# Substitutions in a minibinder against a Sporolactobacillus inulinus protein

The target was the glycosyltransferase subfamily 4-like N-terminal domain-containing protein from Sporolactobacillus inulinus.

Target sequence: MDHLSVKLLVISPFVPYDHVDHAGGQIHNFYLKKFQKSPHFDLRLLTCAFESELNKIDLGSHNIDNELIIKKSGMGRIIRGIYNLNSRFNLFNTYGGELSGFFKSKVLTHLRKLKKEKYNPDVIILVWTQSAFLIEKIQEYYPHAKYILVEHDVTFLGMKRKYNLENNKV

Starting binder sequence: MDISEFKKIIKKLPKDGNFVFISMDEDGIAIFKSKEKNIKDEEFKEYLKLILKIFSGDEFSRVRIVI

Folding the sequences together gives this model.
Amino acid sequence: MDHLSVKLLVISPFVPYDHVDHAGGQIHNFYLKKFQKSPHFDLRLLTCAFESELNKIDLGSHNIDNELIIKKSGMGRIIRGIYNLNSRFNLFNTYGGELSGFFKSKVLTHLRKLKKEKYNPDVIILVWTQSAFLIEKIQEYYPHAKYILVEHDVTFLGMKRKYNLENNKV
Amino acid sequence: MDISEFKKIIKKLPKDGNFVFISMDEDGIAIFKSKEKNIKDEEFKEYLKLILKIFSGDEFSRVRIVI
Repeated sequence: MDHLSVKLLVISPFVPYDHVDHAGGQIHNFYLKKFQKSPHFDLRLLTCAFESELNKIDLGSHNIDNELIIKKSGMGRIIRGIYNLNSRFNLFNTYGGELSGFFKSKVLTHLRKLKKEKYNPDVIILVWTQSAFLIEKIQEYYPHAKYILVEHDVTFLGMKRKYNLENNKV
Repeated sequence: MDISEFKKIIKKLPKDGNFVFISMDEDGIAIFKSKEKNIKDEEFKEYLKLILKIFSGDEFSRVRIVI
């Protein structure tokens, strides 16, 4: 098989699975599994799950190659608190930000692992705001990849009309 | 995502037009592109066509381009 497929990396802060309890997650789950079934794509998923979700995850039964970040209940708040404190007082050199410092750190760790494995995606899909904010850092690993930002919870479509009328309230 | 977050993300995007922003919900699909009016990269156009076929599906959505 000499030319099969587009190497597709999907980065998502919320693991998809059947019967996930929100509409955005259901949409995400739907197209992710269609990507896996398509002969045009060589899919890999980098995503995050709460420990309480582990028994609901069905990635393995769909043969989806994945990197799974596990977030313990309560520990995510503690870790985020430590990163926020460090960013305020510069206590130690960490790569953390106001939004999802834990998620950012783990994504970058997995990207270093993928680079060591010589994985080079053609397209990177950044799902939701948390992933989209990482685009500058992710581009440092994959500067030639094509980027698609996908959001399932956009509140500004009505605001687009106001923006086009040069009303800059946000 | 609110408009403030959108504006911050847009500033982070590559200037060479190697990105697309897609909003997808129960009501449909909206595509926002960069300040550049058209994607010039033919390889990206081909990838995007394949990906949009997955997103749109025959039974679930209608695609609208929002500029």

All structures and binding changes described here were computed predictions for each variant, and none was measured.

## Valine 20 to alanine

Changing valine 20 to alanine lowered predicted binding relative to the starting sequence. This residue lay in the binder's first strand, hydrogen-bonded backbone to backbone with the target's Tyr147 and Leu149, and alanine kept those bonds. Farther along, the binder's Met24 lost a hydrogen bond to the target's His152. Valine suits a β-strand better than alanine does, so the pairing may have become less secure.

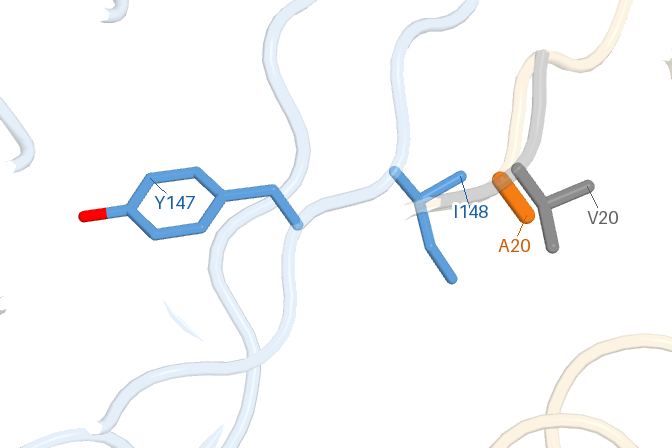
Valine 20 to alanine near the target's Tyr147 and Ile148, with the old side chain gray, the new one orange and target residues blue. Throughout, dashed lines are the polar contacts of just the one model drawn; a bond that most other predictions lack is treated as absent in the text.

## Lysine 7 to methionine

With lysine 7 changed to methionine, the modelled complex seemed more tightly bound. Neither side chain at this position in the first helix touched the target consistently. The neighbouring Phe6 gained packing against the target's Glu151, so the effect may have been indirect. This variant became the parent sequence.

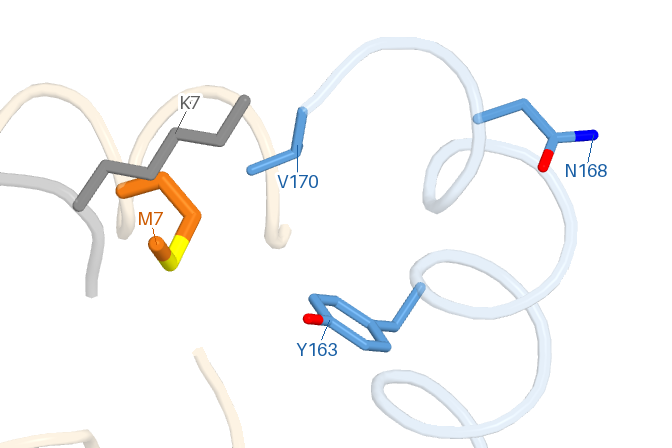
Lysine 7 to methionine, with the target's Tyr163, Asn168 and Val170.

## Phenylalanine 21 to tyrosine

When phenylalanine 21 was changed to tyrosine, binding was predicted to weaken sharply. From the first strand, phenylalanine had packed against the target's Leu149 and Glu151. Tyrosine kept only Leu149, and the binder shifted. The added hydroxyl needs both room and a hydrogen-bond partner, and this site may not have supplied them.

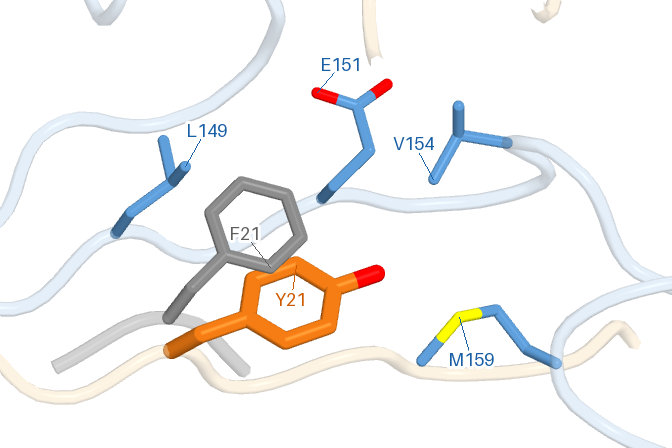
Phenylalanine 21 to tyrosine, with the target's Leu149, Glu151, Val154 and Met159.

## Phenylalanine 6 to isoleucine and isoleucine 51 to valine

Changing phenylalanine 6 to isoleucine and isoleucine 51 to valine improved predicted binding over the parent sequence. In the first helix, position 6 kept the target's Val154 but let go of Glu151. In the second, position 51 gave up the target's Phe35, Phe41 and Ile125, retaining only Ile148.

The binder settled differently, with its Asn18 hydrogen-bonding to the backbone of the target's Ala145 and its Val20 packing on Ile148, while its Asp41 lost a salt bridge to the target's Lys146. Smaller hydrophobic side chains may have allowed a better overall fit, though neither substitution could be credited alone. Both were carried forward.

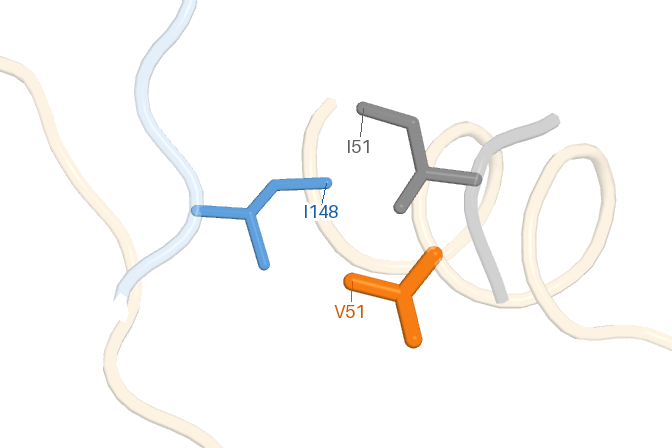
Isoleucine 51 to valine beside the target's Ile148, with the old binder laid onto the new pose.

## Phenylalanine 55 to tyrosine

With phenylalanine 55 changed to tyrosine, the predicted complex seemed more loosely bound. This second-helix ring had rested on the target's Tyr31, Phe35, Ile125 and Ile148. Tyrosine kept the two aromatics and added a backbone hydrogen bond to Tyr31, but traded the isoleucines for Val150 and His152 as the binder moved. The hydroxyl was probably a poor match for that hydrophobic patch.

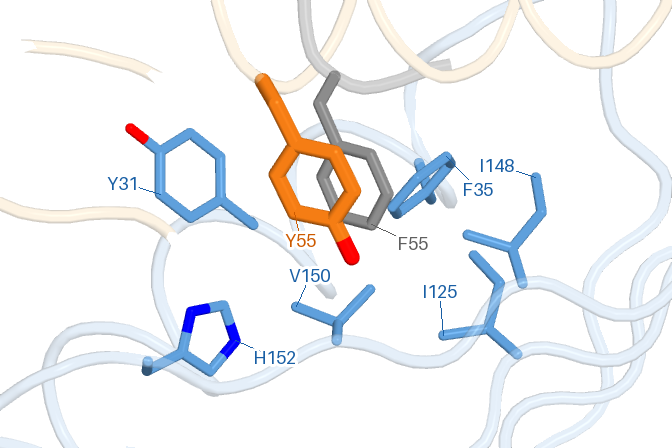
Phenylalanine 55 to tyrosine, with the target's Tyr31, Phe35, Ile125, Ile148, Val150 and His152.

## Leucine 13 to glutamine

Once leucine 13 was replaced by glutamine, binding was expected to be much weaker. Leucine, in the loop after the first helix, had nestled against the target's Ala132, Phe133 and Leu149. In the shifted pose, glutamine instead touched Ile135 and hydrogen-bonded to Gln139. That bond apparently did not make up for the lost hydrophobic packing.

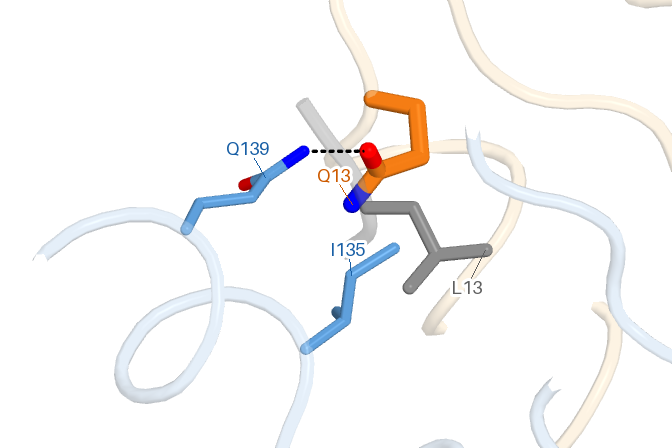
Leucine 13 to glutamine near the target's Ile135 and Gln139, with the old binder laid onto the new pose.

## Aspartate 2 to valine and glutamate 5 to tyrosine

Changing aspartate 2 to valine and glutamate 5 to tyrosine reduced predicted binding severely. Both acidic residues, near the binder's N-terminus, had made little contact. Valine now packed on the target's Phe156 and tyrosine on its Phe92, but the binder shifted and its Asn18 lost hydrogen bonds to the target's Gln139 and Ala145. The new peripheral contacts may have come at the expense of better ones.

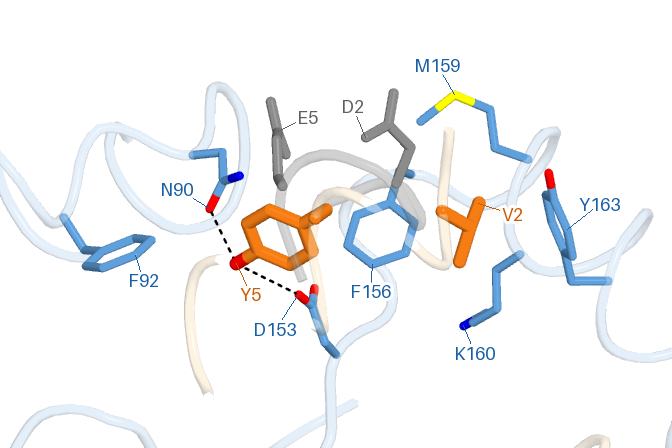
Glutamate 5 to tyrosine and aspartate 2 to valine, with target residues including Phe92 and Phe156.

## Isoleucine 6 to serine and alanine 30 to valine

With isoleucine 6 changed to serine and alanine 30 to valine, the modelled complex appeared less tightly bound. Serine gave up isoleucine's packing on the target's Val154. In the second strand, alanine had only grazed the target's Met159, and valine found no lasting contact. The binder also moved. A small polar residue plausibly loosened the first helix's hold, but the two effects could not be separated.

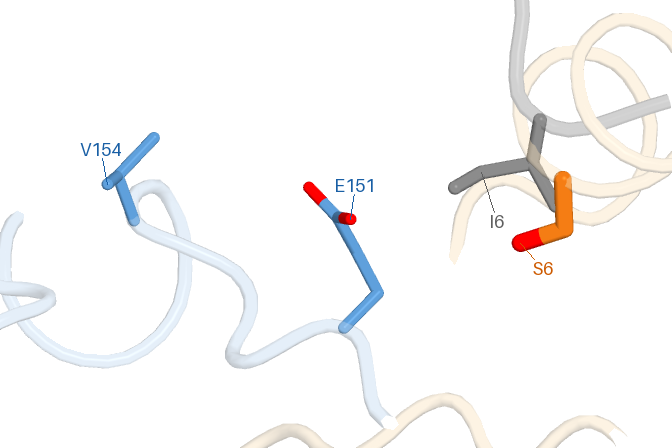
Isoleucine 6 to serine, with the target's Glu151 and Val154.

## Methionine 24 to valine and valine 66 to histidine

When methionine 24 became valine and valine 66 became histidine, binding was predicted to weaken. Methionine, in the first strand, had packed on the target's Tyr31, Val150 and His152. In the altered pose, valine made only backbone hydrogen bonds, to Glu151 and Asp153. Position 66, in the third strand, stayed clear of the target either way. The lost packing may have mattered, but either substitution could have caused it.

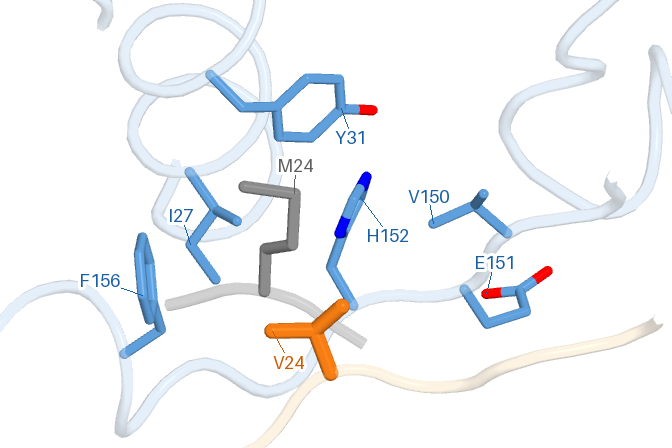
Methionine 24 to valine, with target residues including Tyr31, Val150, Glu151 and His152.

## Phenylalanine 21 to tyrosine in the current parent sequence

Changing phenylalanine 21 to tyrosine lowered predicted binding here too, though less severely than before. Again the ring kept the target's Leu149 and lost Glu151, and the binder shifted. The same result in two backgrounds suggested that this site preferred a ring without the hydroxyl.

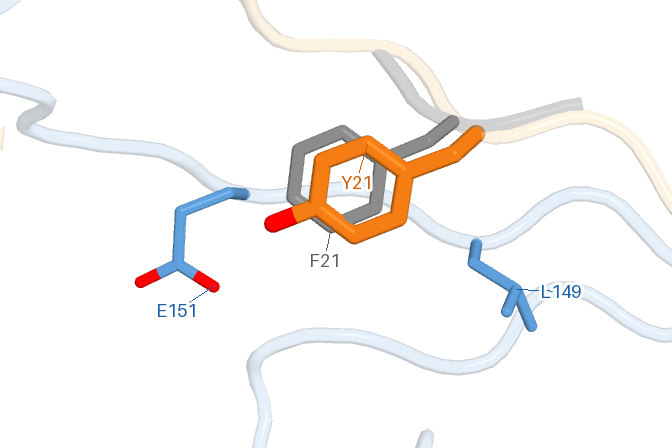
Phenylalanine 21 to tyrosine, with the target's Leu149 and Glu151.

## Glutamate 26 to aspartate and glutamate 46 to valine

With glutamate 26 changed to aspartate and glutamate 46 to valine, the predicted complex seemed about as tightly bound as before. Loop position 26 merely brushed the target's Ile27 in both forms. Valine removed the second helix's salt bridge to the target's Lys146, while the binder's Met24 and Phe55 each gained a backbone hydrogen bond. The salt bridge was perhaps dispensable, or its loss was offset. The parent sequence was kept.

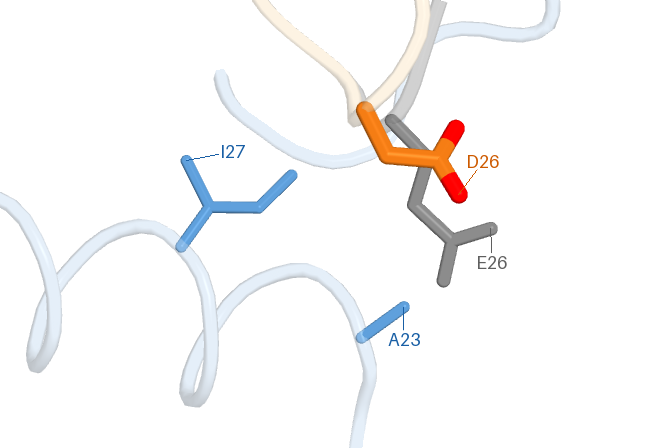
Glutamate 26 to aspartate, with the target's Ala23 and Ile27.

## Isoleucine 9 to histidine and phenylalanine 19 to leucine

When isoleucine 9 was replaced by histidine and phenylalanine 19 by leucine, predicted binding fell steeply. In the first helix, histidine kept the target's Phe133 but exchanged Thr129 for Phe92. Just before the first strand, leucine held the target's Tyr147 and Leu149 but lost phenylalanine's contact with Ile135. The binder shifted, and either the added polarity or the missing ring could have been responsible.

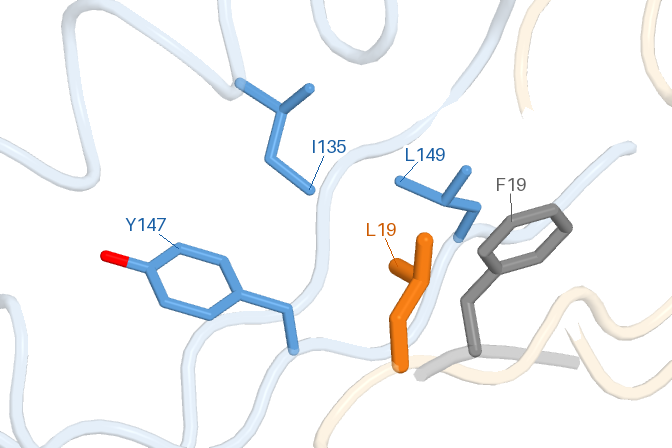
Phenylalanine 19 to leucine, with the target's Ile135, Tyr147 and Leu149.

## Serine 23 to arginine and methionine 24 to valine

Changing serine 23 to arginine and methionine 24 to valine strengthened predicted binding. Serine had packed on the target's Val154, whereas arginine only skimmed Glu151, with no salt bridge. This time valine preserved methionine's packing on the target's Tyr31, Val150 and His152, along with the backbone hydrogen bonds.

As the pose adjusted, the binder's Tyr47 and Ile54 reached the target's Ile148 and Leu8, respectively. Since valine 24 had fared worse alongside histidine 66, its effect seemed to depend on context. The pair entered the parent sequence.

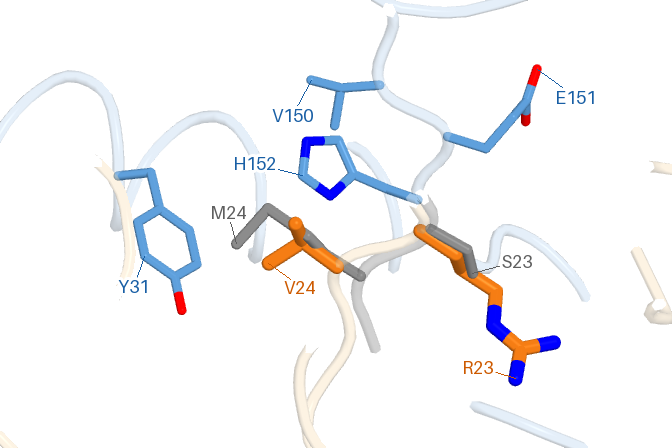
Methionine 24 to valine and serine 23 to arginine near the target's Tyr31, Val150, Glu151 and His152, with the old binder laid onto the new pose.

## Isoleucine 3 to glutamate and valine 20 to alanine

With isoleucine 3 changed to glutamate and valine 20 to alanine, the modelled complex seemed far more loosely bound. Position 3, in the first helix, made no persistent contact in either form. Alanine kept the strand pairing but lost valine's packing on the target's Ile148, and the binder's Asn18 lost both its hydrogen bonds as the pose changed. Alanine had been unfavorable alone, although glutamate may have added to the cost.

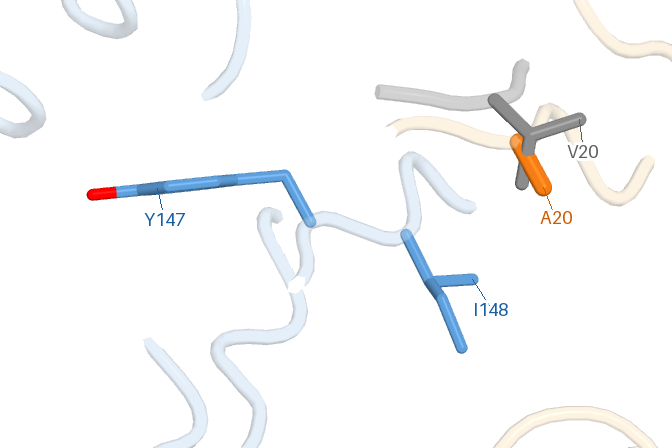
Valine 20 to alanine, with the target's Tyr147 and Ile148.

## Leucine 13 to glutamine in the current parent sequence

When leucine 13 was changed to glutamine in this background, binding was again predicted to weaken greatly. Leucine had rested on the target's Phe133, while glutamine made only a glancing contact with Ile135. The binder moved, and a new salt bridge from its Glu59 to the target's Lys34 did not appear to compensate. This loop probably needed a hydrophobic anchor.

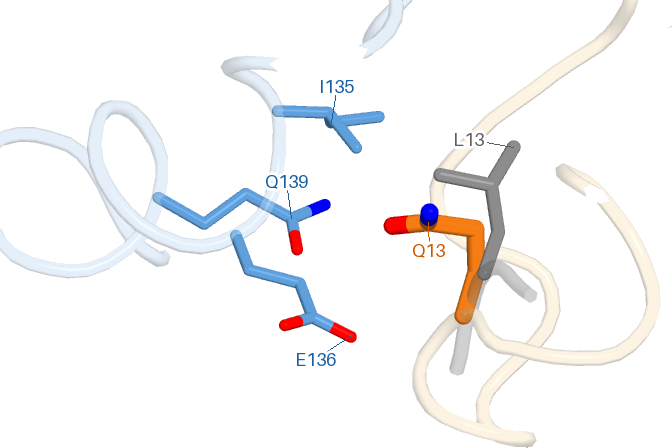
Leucine 13 to glutamine near the target's Ile135, Glu136 and Gln139, with the old binder laid onto the new pose.

## Phenylalanine 19 to methionine

Changing phenylalanine 19 to methionine caused a large drop in predicted binding. Like leucine earlier, methionine kept the target's Tyr147 and Leu149 but not Ile135. The binder shifted, and its Leu13 and Pro14 lost packing on the target helix carrying that residue. Hydrophobicity alone seemed insufficient, and the broad, rigid ring was probably needed to span the target's helix and strand.

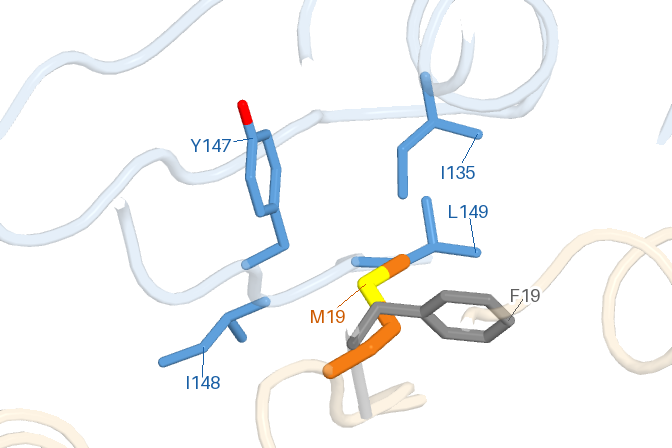
Phenylalanine 19 to methionine, with the target's Ile135, Tyr147, Ile148 and Leu149.

## Valine 20 to alanine and arginine 23 to alanine

With valine 20 and arginine 23 both changed to alanine, the predicted complex looked less tightly bound. Position 20 again lost the target's Ile148, while alanine 23 regained the Val154 contact that serine had made. The binder shifted, and its Asn18 released the target's Ala145. Alanine 20 might alone have accounted for the decline, leaving arginine's contribution unresolved.

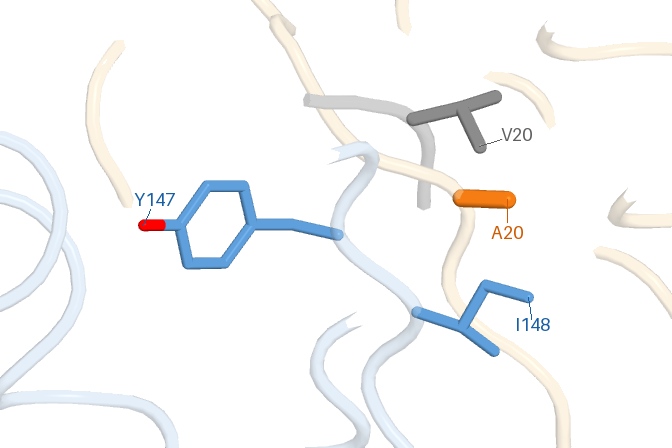
Valine 20 to alanine, shown with the target's Tyr147 and Ile148.

## Valine 20 to alanine and phenylalanine 21 to tyrosine

When valine 20 became alanine and phenylalanine 21 became tyrosine, binding was expected to weaken substantially. Alanine again lost the target's Ile148. Tyrosine kept both Leu149 and Glu151 this time, so losing Glu151 could not be a general explanation for its cost. The binder moved, and both hydrogen bonds from its Asn18 disappeared. Each substitution had been unfavorable alone, and both probably disturbed how the strand sat.

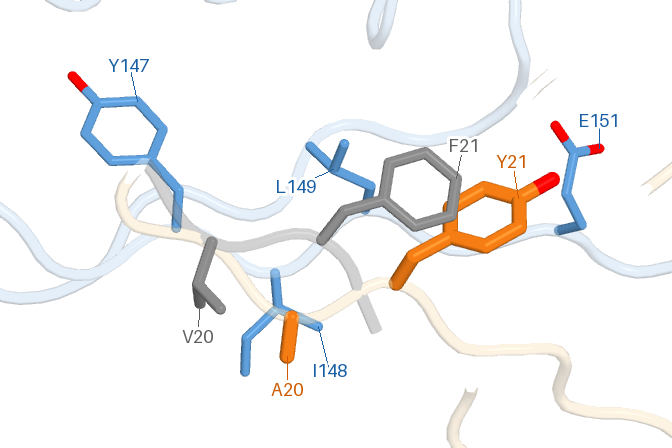
Valine 20 to alanine and phenylalanine 21 to tyrosine, with the target's Tyr147, Ile148, Leu149 and Glu151.

## The final design and the target's preferences

The best design combined lysine 7 to methionine, phenylalanine 6 to isoleucine, isoleucine 51 to valine, serine 23 to arginine and methionine 24 to valine. Its interface was modelled with confidence, and its predicted binding was far better than that of the starting sequence.

Final binder sequence: MDISEIMKIIKKLPKDGNFVFIRVDEDGIAIFKSKEKNIKDEEFKEYLKLVLKIFSGDEFSRVRIVI

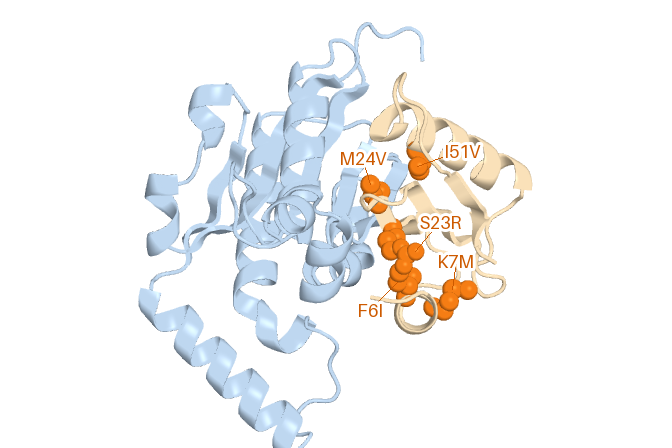
The whole final complex, with the target pale blue, the binder pale orange and side chains that differ from the start as orange spheres.

The predictions favored a binder strand paired with the target from Tyr147 to Glu151, flanked by hydrophobic packing. On the binder, that meant phenylalanine at 19 to span the target's Ile135, Tyr147 and Leu149, valine at 20 against Ile148, and phenylalanine at 21 over Leu149. Leucine was favored at binder position 13, against the target's Phe133, and phenylalanine at 55, against its Tyr31, Phe35, Ile125 and Ile148. Medium-sized branched side chains served at binder positions 6, 24 and 51, though only tested in combinations.

The predictions disfavored alanine at binder position 20, glutamine at 13, a hydroxyl on the ring at 21 or 55, and loss of the ring at 19. New salt bridges were a poor guide, since the one from the binder's Asp41 to the target's Lys146 returned in several variants predicted to bind more weakly. What the models favored most consistently was keeping the paired strand and its hydrophobic neighbours well seated.